# A minibinder on the surface of an archaeal Sm domain

The binder covers a stretch of an archaeal Sm domain-containing protein that runs from a short helix near the N-terminus, across a leucine on a neighbouring strand, to the strand at the C-terminus. Much of this surface is nonpolar, with exposed backbone along one side and charged residues at its edges. The binder is an 87-residue helical miniprotein that lays its first helix across it.

Target sequence: MERRNYQQGRPNRPIDYLKNSINKVILIKVKRNRLFRGMLMGFDEHLNLYLEGTSQLFEYMDEDGAIKEEHEDLGNIVVRGDNVIFVNLH

Starting binder sequence: SNFENNPFFFLYLRLYVLVETLGEKIGELSAEDMFNAFKDLMEENKEDYGIEEEAKEAIEEVREEGGDDPEAIIEAIDEYAEEVAAQ

A model of the two together, with the target as the first chain:
């Protein structure tokens, strides 16, 4: 089994950017305009994303026209890859 | 690098996975099957990414460049994926 020798430097392939985000908090937009924030713990060959400490974020405009953000804690979830629209990797 | 913050990054990931999967299935899938897999991916994502016209053009280009040759179809898809990554 290969170990750290297998990694030869900075990411060159798009999948490597996702691999390098494991154990980091990411932001995920999915279908139906839902937005999640959570720690990426892994992913599989279908790009299903395994998240821990996950919140769903809600933005709405209050009666004064101001944009408000609320969130709901979801804990540990799996987001189906076919529902992901974009991710923001930090 | 800001590549990982590109709003099309995950579309590129889907295309990357598609290209790898189709490459593993040379000899198992026909050129038509491969083209339809690409077309389906683009149709499923075009509205969410706001790329309806680009998707139509990409589908037409892959069909034209790929013809009935599975390897040519895969190469055409990969070229489009690289264009997405350059966004």
């Amino acid at each position: 089994m290969e170990r750290r020798n297998y990694q030869q430097g900075r990411p060159n392939r798009p999948i490597d950017y996702l691999k390098n985000s494991i154990n980091k908090v990411i932001l995920i937009k999915v279908k139906r305009n839902r937005l999640f924030r959570g720690m990426l713990m892994g992913f599989d060959e279908h790009l299903n994303l395994y998240l821990e400490g996950t919140s769903q974020l809600f933005e709405y405009m209050d009666e004064d026209g101001a944009i408000k953000e609320e969130h709901e804690d979801l804990g540990n979830i799996v987001v189906r890859g076919d529902n992901v629209i974009f991710v923001n990797l930090h | 690098s800001n590549f990982e913050n590109n709003p099309f990054f995950f579309l590129y990931l889907r295309l990357y996975v598609l290209v790898e999967t189709l490459g593993e299935k040379i000899g198992e899938l026909s050129a038509e099957d491969m083209f339809n897999a690409f077309k389906d991916l683009m149709e499923e994502n075009k509205e969410d990414y706001g790329i309806e016209e680009e998707a139509k053009e990409a589908i037409e280009e892959v069909r034209e460049e790929g013809g009935d040759d599975p390897e040519a179809i895969i190469e055409a898809i990969d070229e489009y994926a690289e264009e997405v990554a350059a966004q």

All the structures and binding effects described here come from computation, and none has been measured. Each design changes the best design so far, and substitutions always refer to the binder.

## The middle of the binder's first helix

With Y16W, is binding to the target tightened or loosened relative to the starting design?

Tightened, and by a wide margin, according to the prediction. Tyr16, in the binder's first helix, lies against the target's Pro14 and Ile15. Trp16 keeps that packing and also reaches target Arg13, probably because its larger ring system covers more surface. Nearby, binder Glu20 gains a salt bridge to target Arg3, and binder Leu13 trades target Leu18 for Leu47. Y16W is carried forward.

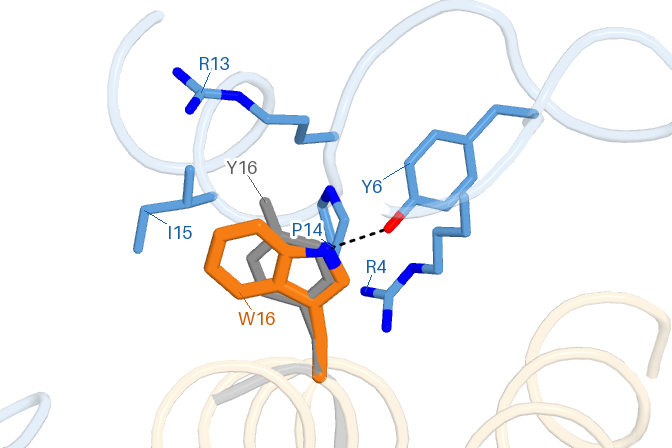
Y16W beside target Arg13, Pro14 and Ile15, with the old binder laid onto the new pose, the old side chain in gray, the new one in orange and target residues in blue. Here and below, any dashes link polar atoms that lie close in one sampled model; the text follows the consensus of the predictions, so the two can differ.

Is the variant with L13W and D78W a poorer binder than the best design so far?

Yes, it is predicted to be far poorer. Binder Leu13 nestles against target Pro14, Ile15 and Leu47, while Asp78, in the fourth helix, forms a salt bridge with target Arg4. The variant cannot be placed on the target with confidence. Tryptophan may crowd the leucine's site, and it removes the charge at position 78, but the two effects cannot be separated.

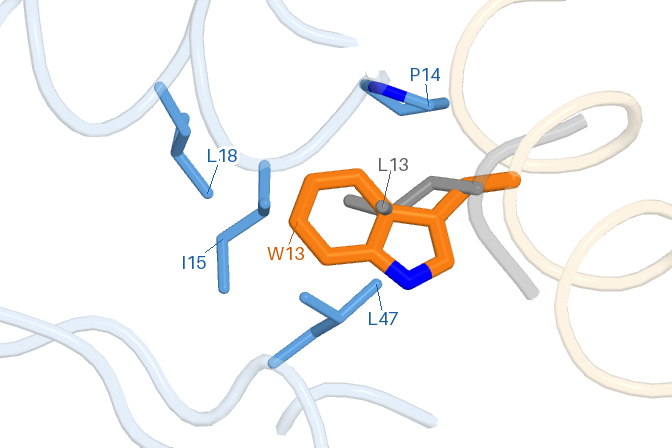
L13W with target Pro14, Ile15, Leu18 and Leu47.

Does the F10M variant bind more tightly or more loosely than the best design so far?

More loosely, in the model. Phe10, early in the binder's first helix, rests on target Leu47, Val84 and Val87. Met10 keeps the valines and picks up Ile85 and Phe86, but loses Leu47, and binder Glu20 loses its salt bridge to target Arg3. A flexible chain seems to fill this hollow less well than a flat ring does. Phe10 stays.

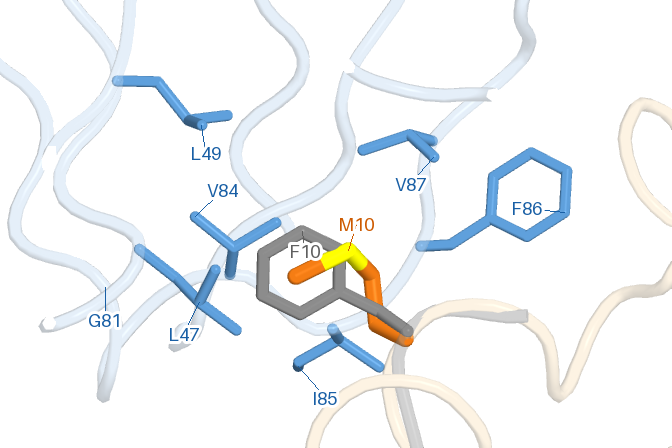
F10M with target Leu47, Val84, Ile85, Phe86 and Val87.

Does W16D tighten or loosen binding?

It is predicted to loosen it. Where binder Trp16 covers target Arg13, Pro14 and Ile15, Asp16 touches only Pro14, and the salt bridge from binder Glu20 to target Arg3 disappears. An acid might look well matched to the nearby arginine, but broad packing appears to be worth more here. Trp16 stays.

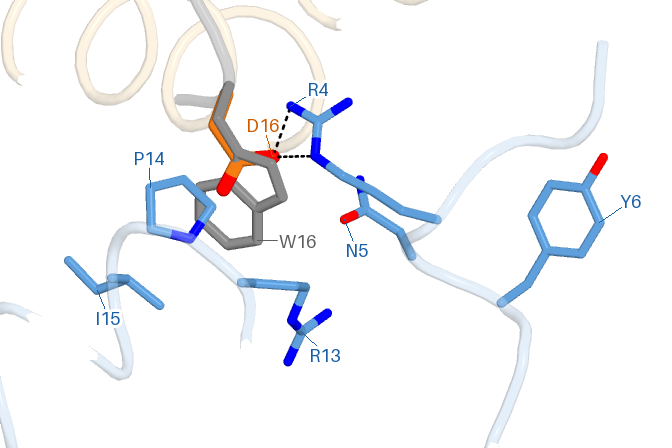
W16D with target Tyr6, Arg13, Pro14 and Ile15.

Is the L13E variant a poorer binder than the best design so far?

Yes, much poorer by prediction. Binder Leu13 sits among the nonpolar side chains of target Pro14, Ile15 and Leu47, and with glutamate there no reliable pose emerges. Burying a carboxylate strips it of water, and these neighbours probably offer nothing in return. Leu13 stays.

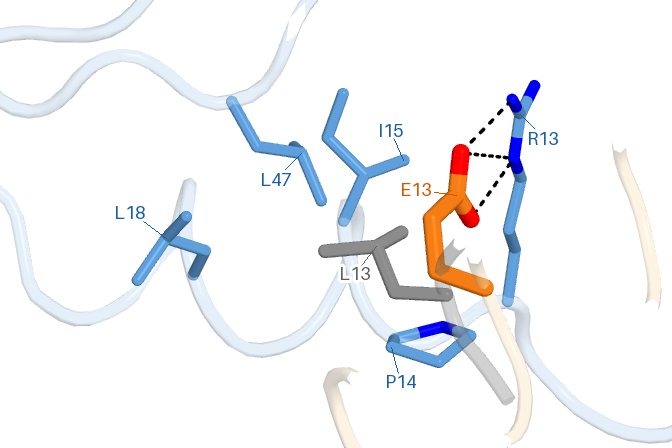
L13E with target Pro14, Ile15, Leu18 and Leu47.

## The second helix, the first helix and the loop before it

Does the E44K variant bind more tightly or more loosely than the best design so far?

More tightly, the model suggests. Glu44, in the binder's second helix, only grazes target Lys31, and Lys44 makes no lasting contact with the target. The contacts do not explain the gain, especially since an acid near a lysine would normally be welcome. E44K is carried forward.

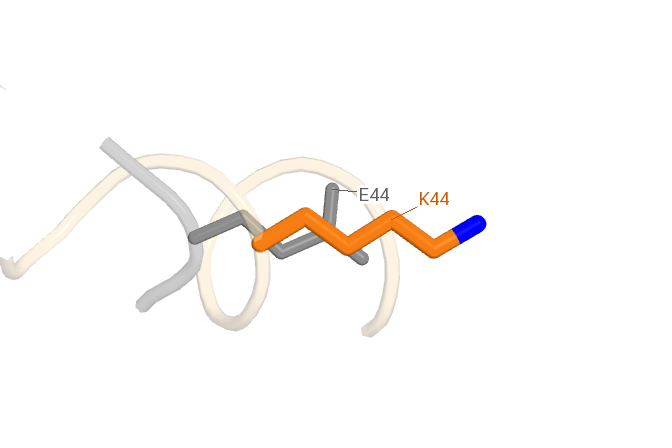
E44K, with no target residue close enough to be drawn.

With R14K and W16L together, is binding tightened or loosened?

Greatly loosened, by the look of the prediction. Arg14, in the binder's first helix, hydrogen-bonds to the backbone of target Gly81 and Val84, whereas Lys14 keeps only the bond to Val84. Leu16 holds none of the tryptophan's packing on target Arg13, Pro14 and Ile15. Binder Phe3 gains a contact with Pro14, which evidently does not compensate. Either substitution could account for much of the loss, and neither is kept.

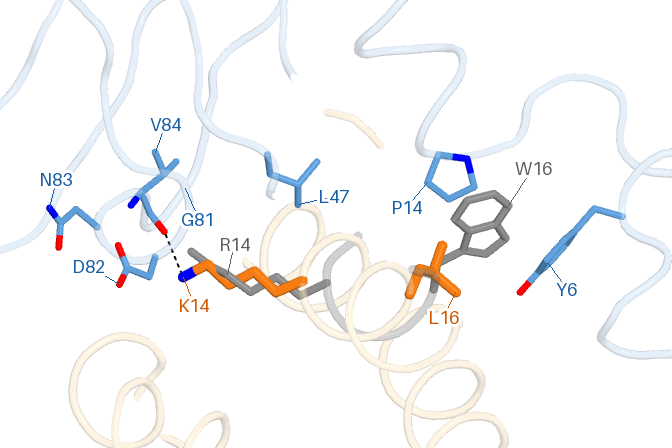
R14K and W16L with target Pro14, Leu47, Gly81 and Val84.

Is the R14E variant a poorer binder than the best design so far?

Yes, it is expected to be far poorer. The hydrogen bonds from binder Arg14 to the backbone of target Gly81 and Val84 vanish, and Glu14 merely brushes Leu47 and Gly81. Arginine's long side chain can donate hydrogen bonds to several backbone carbonyls at once, while glutamate is shorter and has none to donate, which probably explains the drop. Arg14 stays.

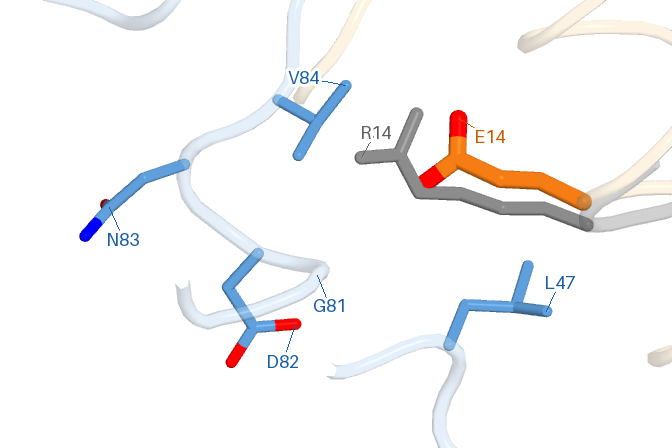
R14E with target Leu47, Gly81, Asp82 and Val84.

Does the variant with N6W and W16I bind more tightly or more loosely?

Far more loosely than the best design so far, as modelled. Asn6, in the binder's N-terminal loop, makes only glancing contact with target Phe86, while Trp16 covers target Arg13, Pro14 and Ile15. The variant has no dependable pose. Losing the large ring at position 16 is a plausible cause, given W16D, but new bulk at position 6 may also interfere. Neither substitution is kept.

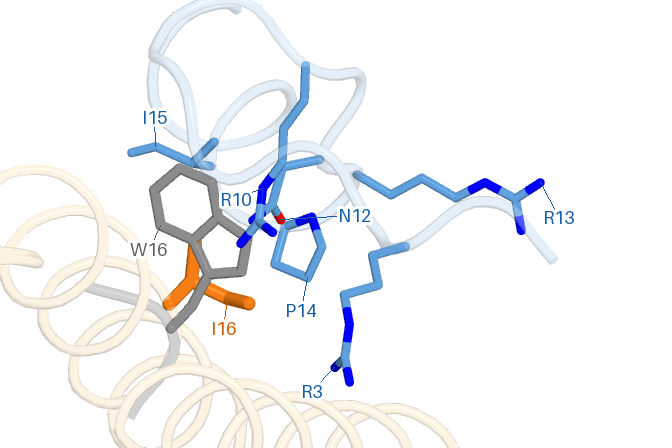
W16I with target Arg3, Arg13, Pro14 and Ile15.

With L13R, is binding tightened or loosened?

Sharply loosened, the calculation indicates. Binder Leu13 packs against target Pro14, Ile15 and Leu47, and with arginine in its place the model cannot settle on a pose. Since glutamate fares similarly, the likely problem is putting a charge of either sign into this nonpolar site. Leu13 stays.

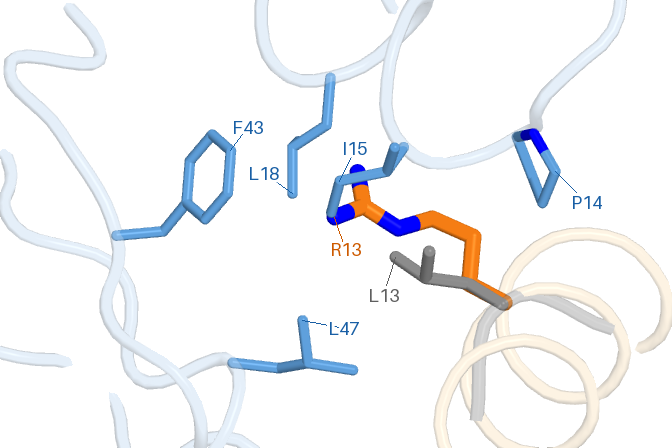
L13R with target Pro14, Ile15, Leu18 and Leu47, the variant laid onto the earlier design's pose.

## The ends of the first helix and the neighbouring helices

Is the variant with N6A and G23M a poorer binder than the best design so far?

No, it is predicted to be a better one. At the far end of the binder's first helix, Gly23 has no steady contact, whereas Met23 lies against target Arg3, whose long side chain offers some nonpolar surface. Ala6 gives up the asparagine's faint contact with target Phe86, while neighbouring binder Asn5 now packs against target Asn88 and hydrogen-bonds to the backbone of Leu89. The gain could come from either end of the helix, and both substitutions are carried forward.

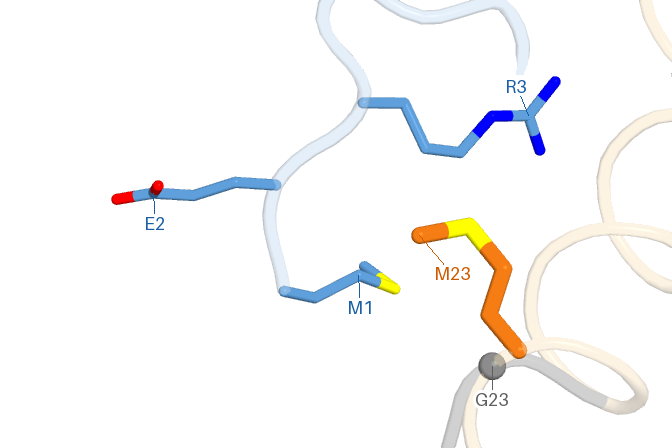
G23M with target Met1, Glu2 and Arg3.

Does the K56E variant bind more tightly or more loosely than the best design so far?

Neither; it is predicted to bind about as well. Position 56 lies in the binder's third helix, and neither lysine nor glutamate keeps up a contact with the target. Reversing a charge here seems to matter little, and Lys56 stays.

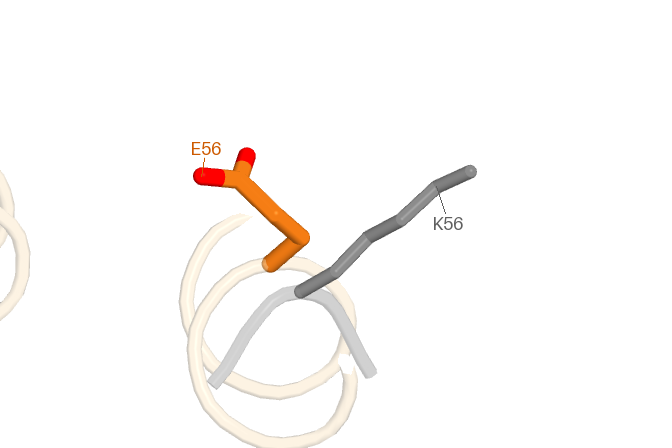
K56E, with no target residue near enough to be shown.

With A37E, is binding tightened or loosened?

Seemingly neither, in the model. Ala37, in the binder's second helix, has no lasting contact with the target, and Glu37 makes none either. The added charge apparently finds no partner there, so Ala37 stays.

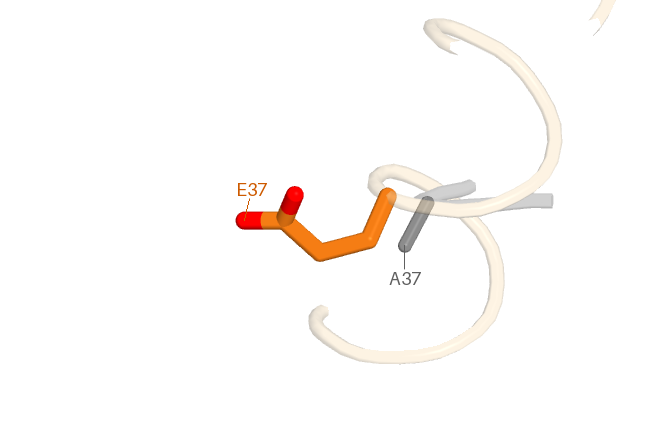
A37E, with no target residue within drawing range.

## The first helix against the target's helix and strand

Is the variant with F9Y and F10V a poorer binder than the best design so far?

Yes, far poorer by prediction. Binder Phe9 packs against target Pro14, Tyr17, Val87 and Leu89. Tyr9 keeps all but the packing on Pro14 and adds hydrogen bonds to the backbone of Pro14 and Leu18. Val10, like methionine earlier, loses the phenylalanine's contact with target Leu47 and lies along Val84, Ile85, Phe86 and Val87. The new hydrogen bonds do not rescue the pair, although Tyr9 cannot be judged separately. Both phenylalanines stay.

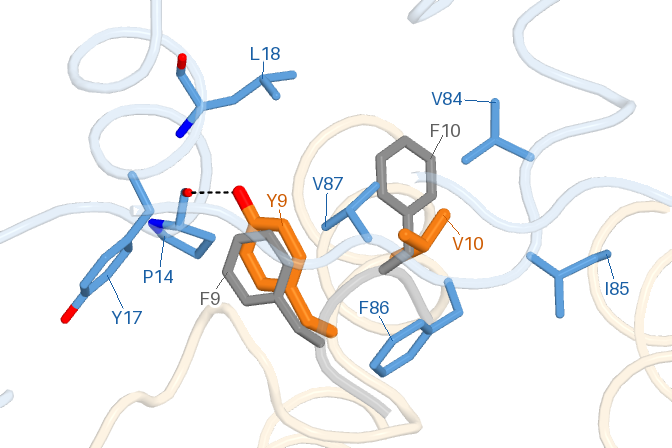
F9Y and F10V with target Pro14, Tyr17, Leu18, Val84 and Val87.

Does the F10L variant bind more tightly or more loosely than the best design so far?

More loosely, the model indicates. Binder Leu10 keeps target Val84 and Val87 and adds Ile85 and Phe86, but it too lets go of Leu47. Every replacement for Phe10 shows this shift, which suggests that the ring's value lies in spanning from the C-terminal strand to Leu47. Phe10 stays.

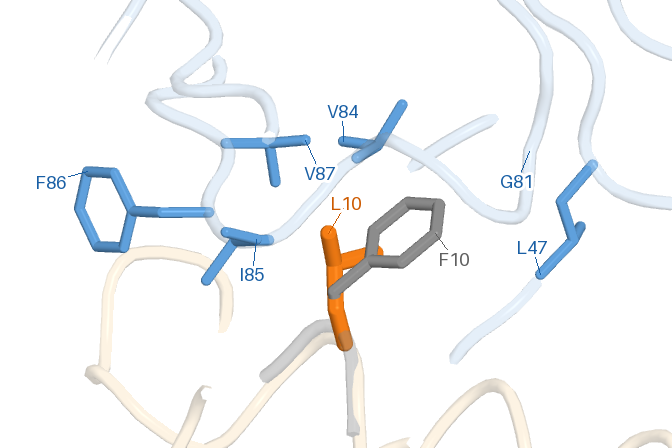
F10L with target Leu47, Val84, Ile85, Phe86 and Val87.

With L13M and R14M together, is binding tightened or loosened?

Loosened by a large amount, as computed. Binder Leu13 packs against target Pro14, Ile15 and Leu47, and binder Arg14 bonds to the backbone of Gly81 and Val84. The double variant yields no trustworthy pose. Methionine is a mild change from leucine but cannot supply arginine's hydrogen bonds, so position 14 is the likelier cause, though the pair leaves this open. Neither substitution is kept.

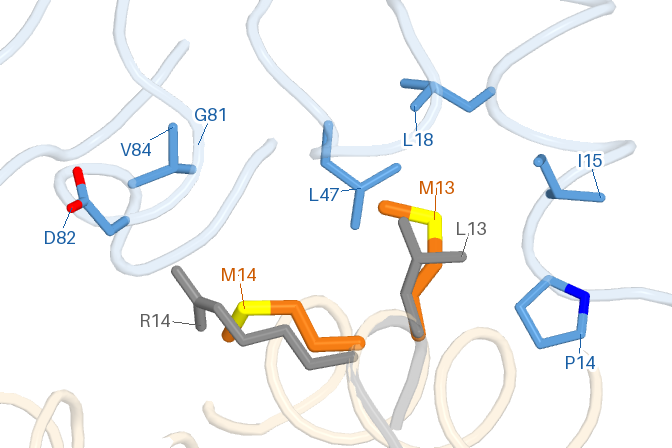
L13M and R14M with target Pro14, Ile15, Leu47, Gly81 and Val84.

## The whole interface

The best design overall carries N6A, Y16W, G23M and E44K. It is predicted to bind far better than the starting design, with a confidently modelled interface.

Final binder sequence: SNFENAPFFFLYLRLWVLVETLMEKIGELSAEDMFNAFKDLMEKNKEDYGIEEEAKEAIEEVREEGGDDPEAIIEAIDEYAEEVAAQ

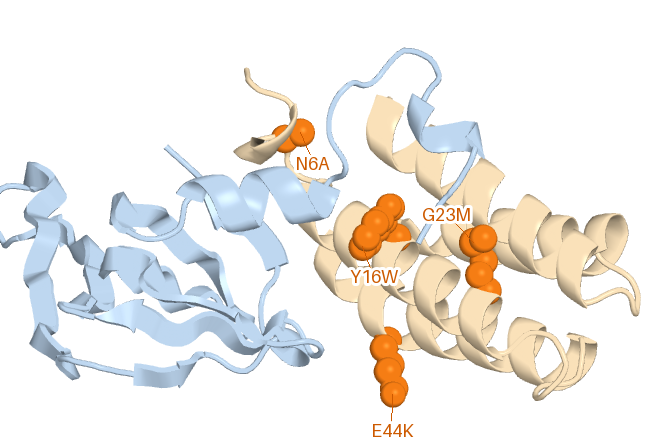
The final complex, with the target in pale blue, the binder in pale orange and the side chains that differ from the start as orange spheres.

The predictions favor a binder whose first helix carries the interface. They favor phenylalanine at position 10, bridging target Leu47, Val84 and Val87, and leucine at 13, against Pro14, Ile15 and Leu47. Position 14 does best with arginine, bonded to the backbone of target Gly81 and Val84, and position 16 with tryptophan, spread over Arg13, Pro14 and Ile15. Binder Phe9 extends the nonpolar core toward target Tyr17 and Leu89, though it is never varied alone.

Around that core in the final model, binder Glu20 and Asp78 form salt bridges with target Arg3, and Met23 packs against it. Binder Asp48 pairs with target Lys31, while Asn5 and Tyr49 bond to the backbone of target Leu89 and Ile85, respectively. These contacts are less well tested, and the predicted benefit of Lys44 remains unexplained.

The predictions argue against a charge at position 13, an aliphatic side chain in place of the ring at 10, a smaller residue at 16, and giving up the backbone hydrogen bonds at 14. The charge changes tried at positions 37 and 56 make little predicted difference.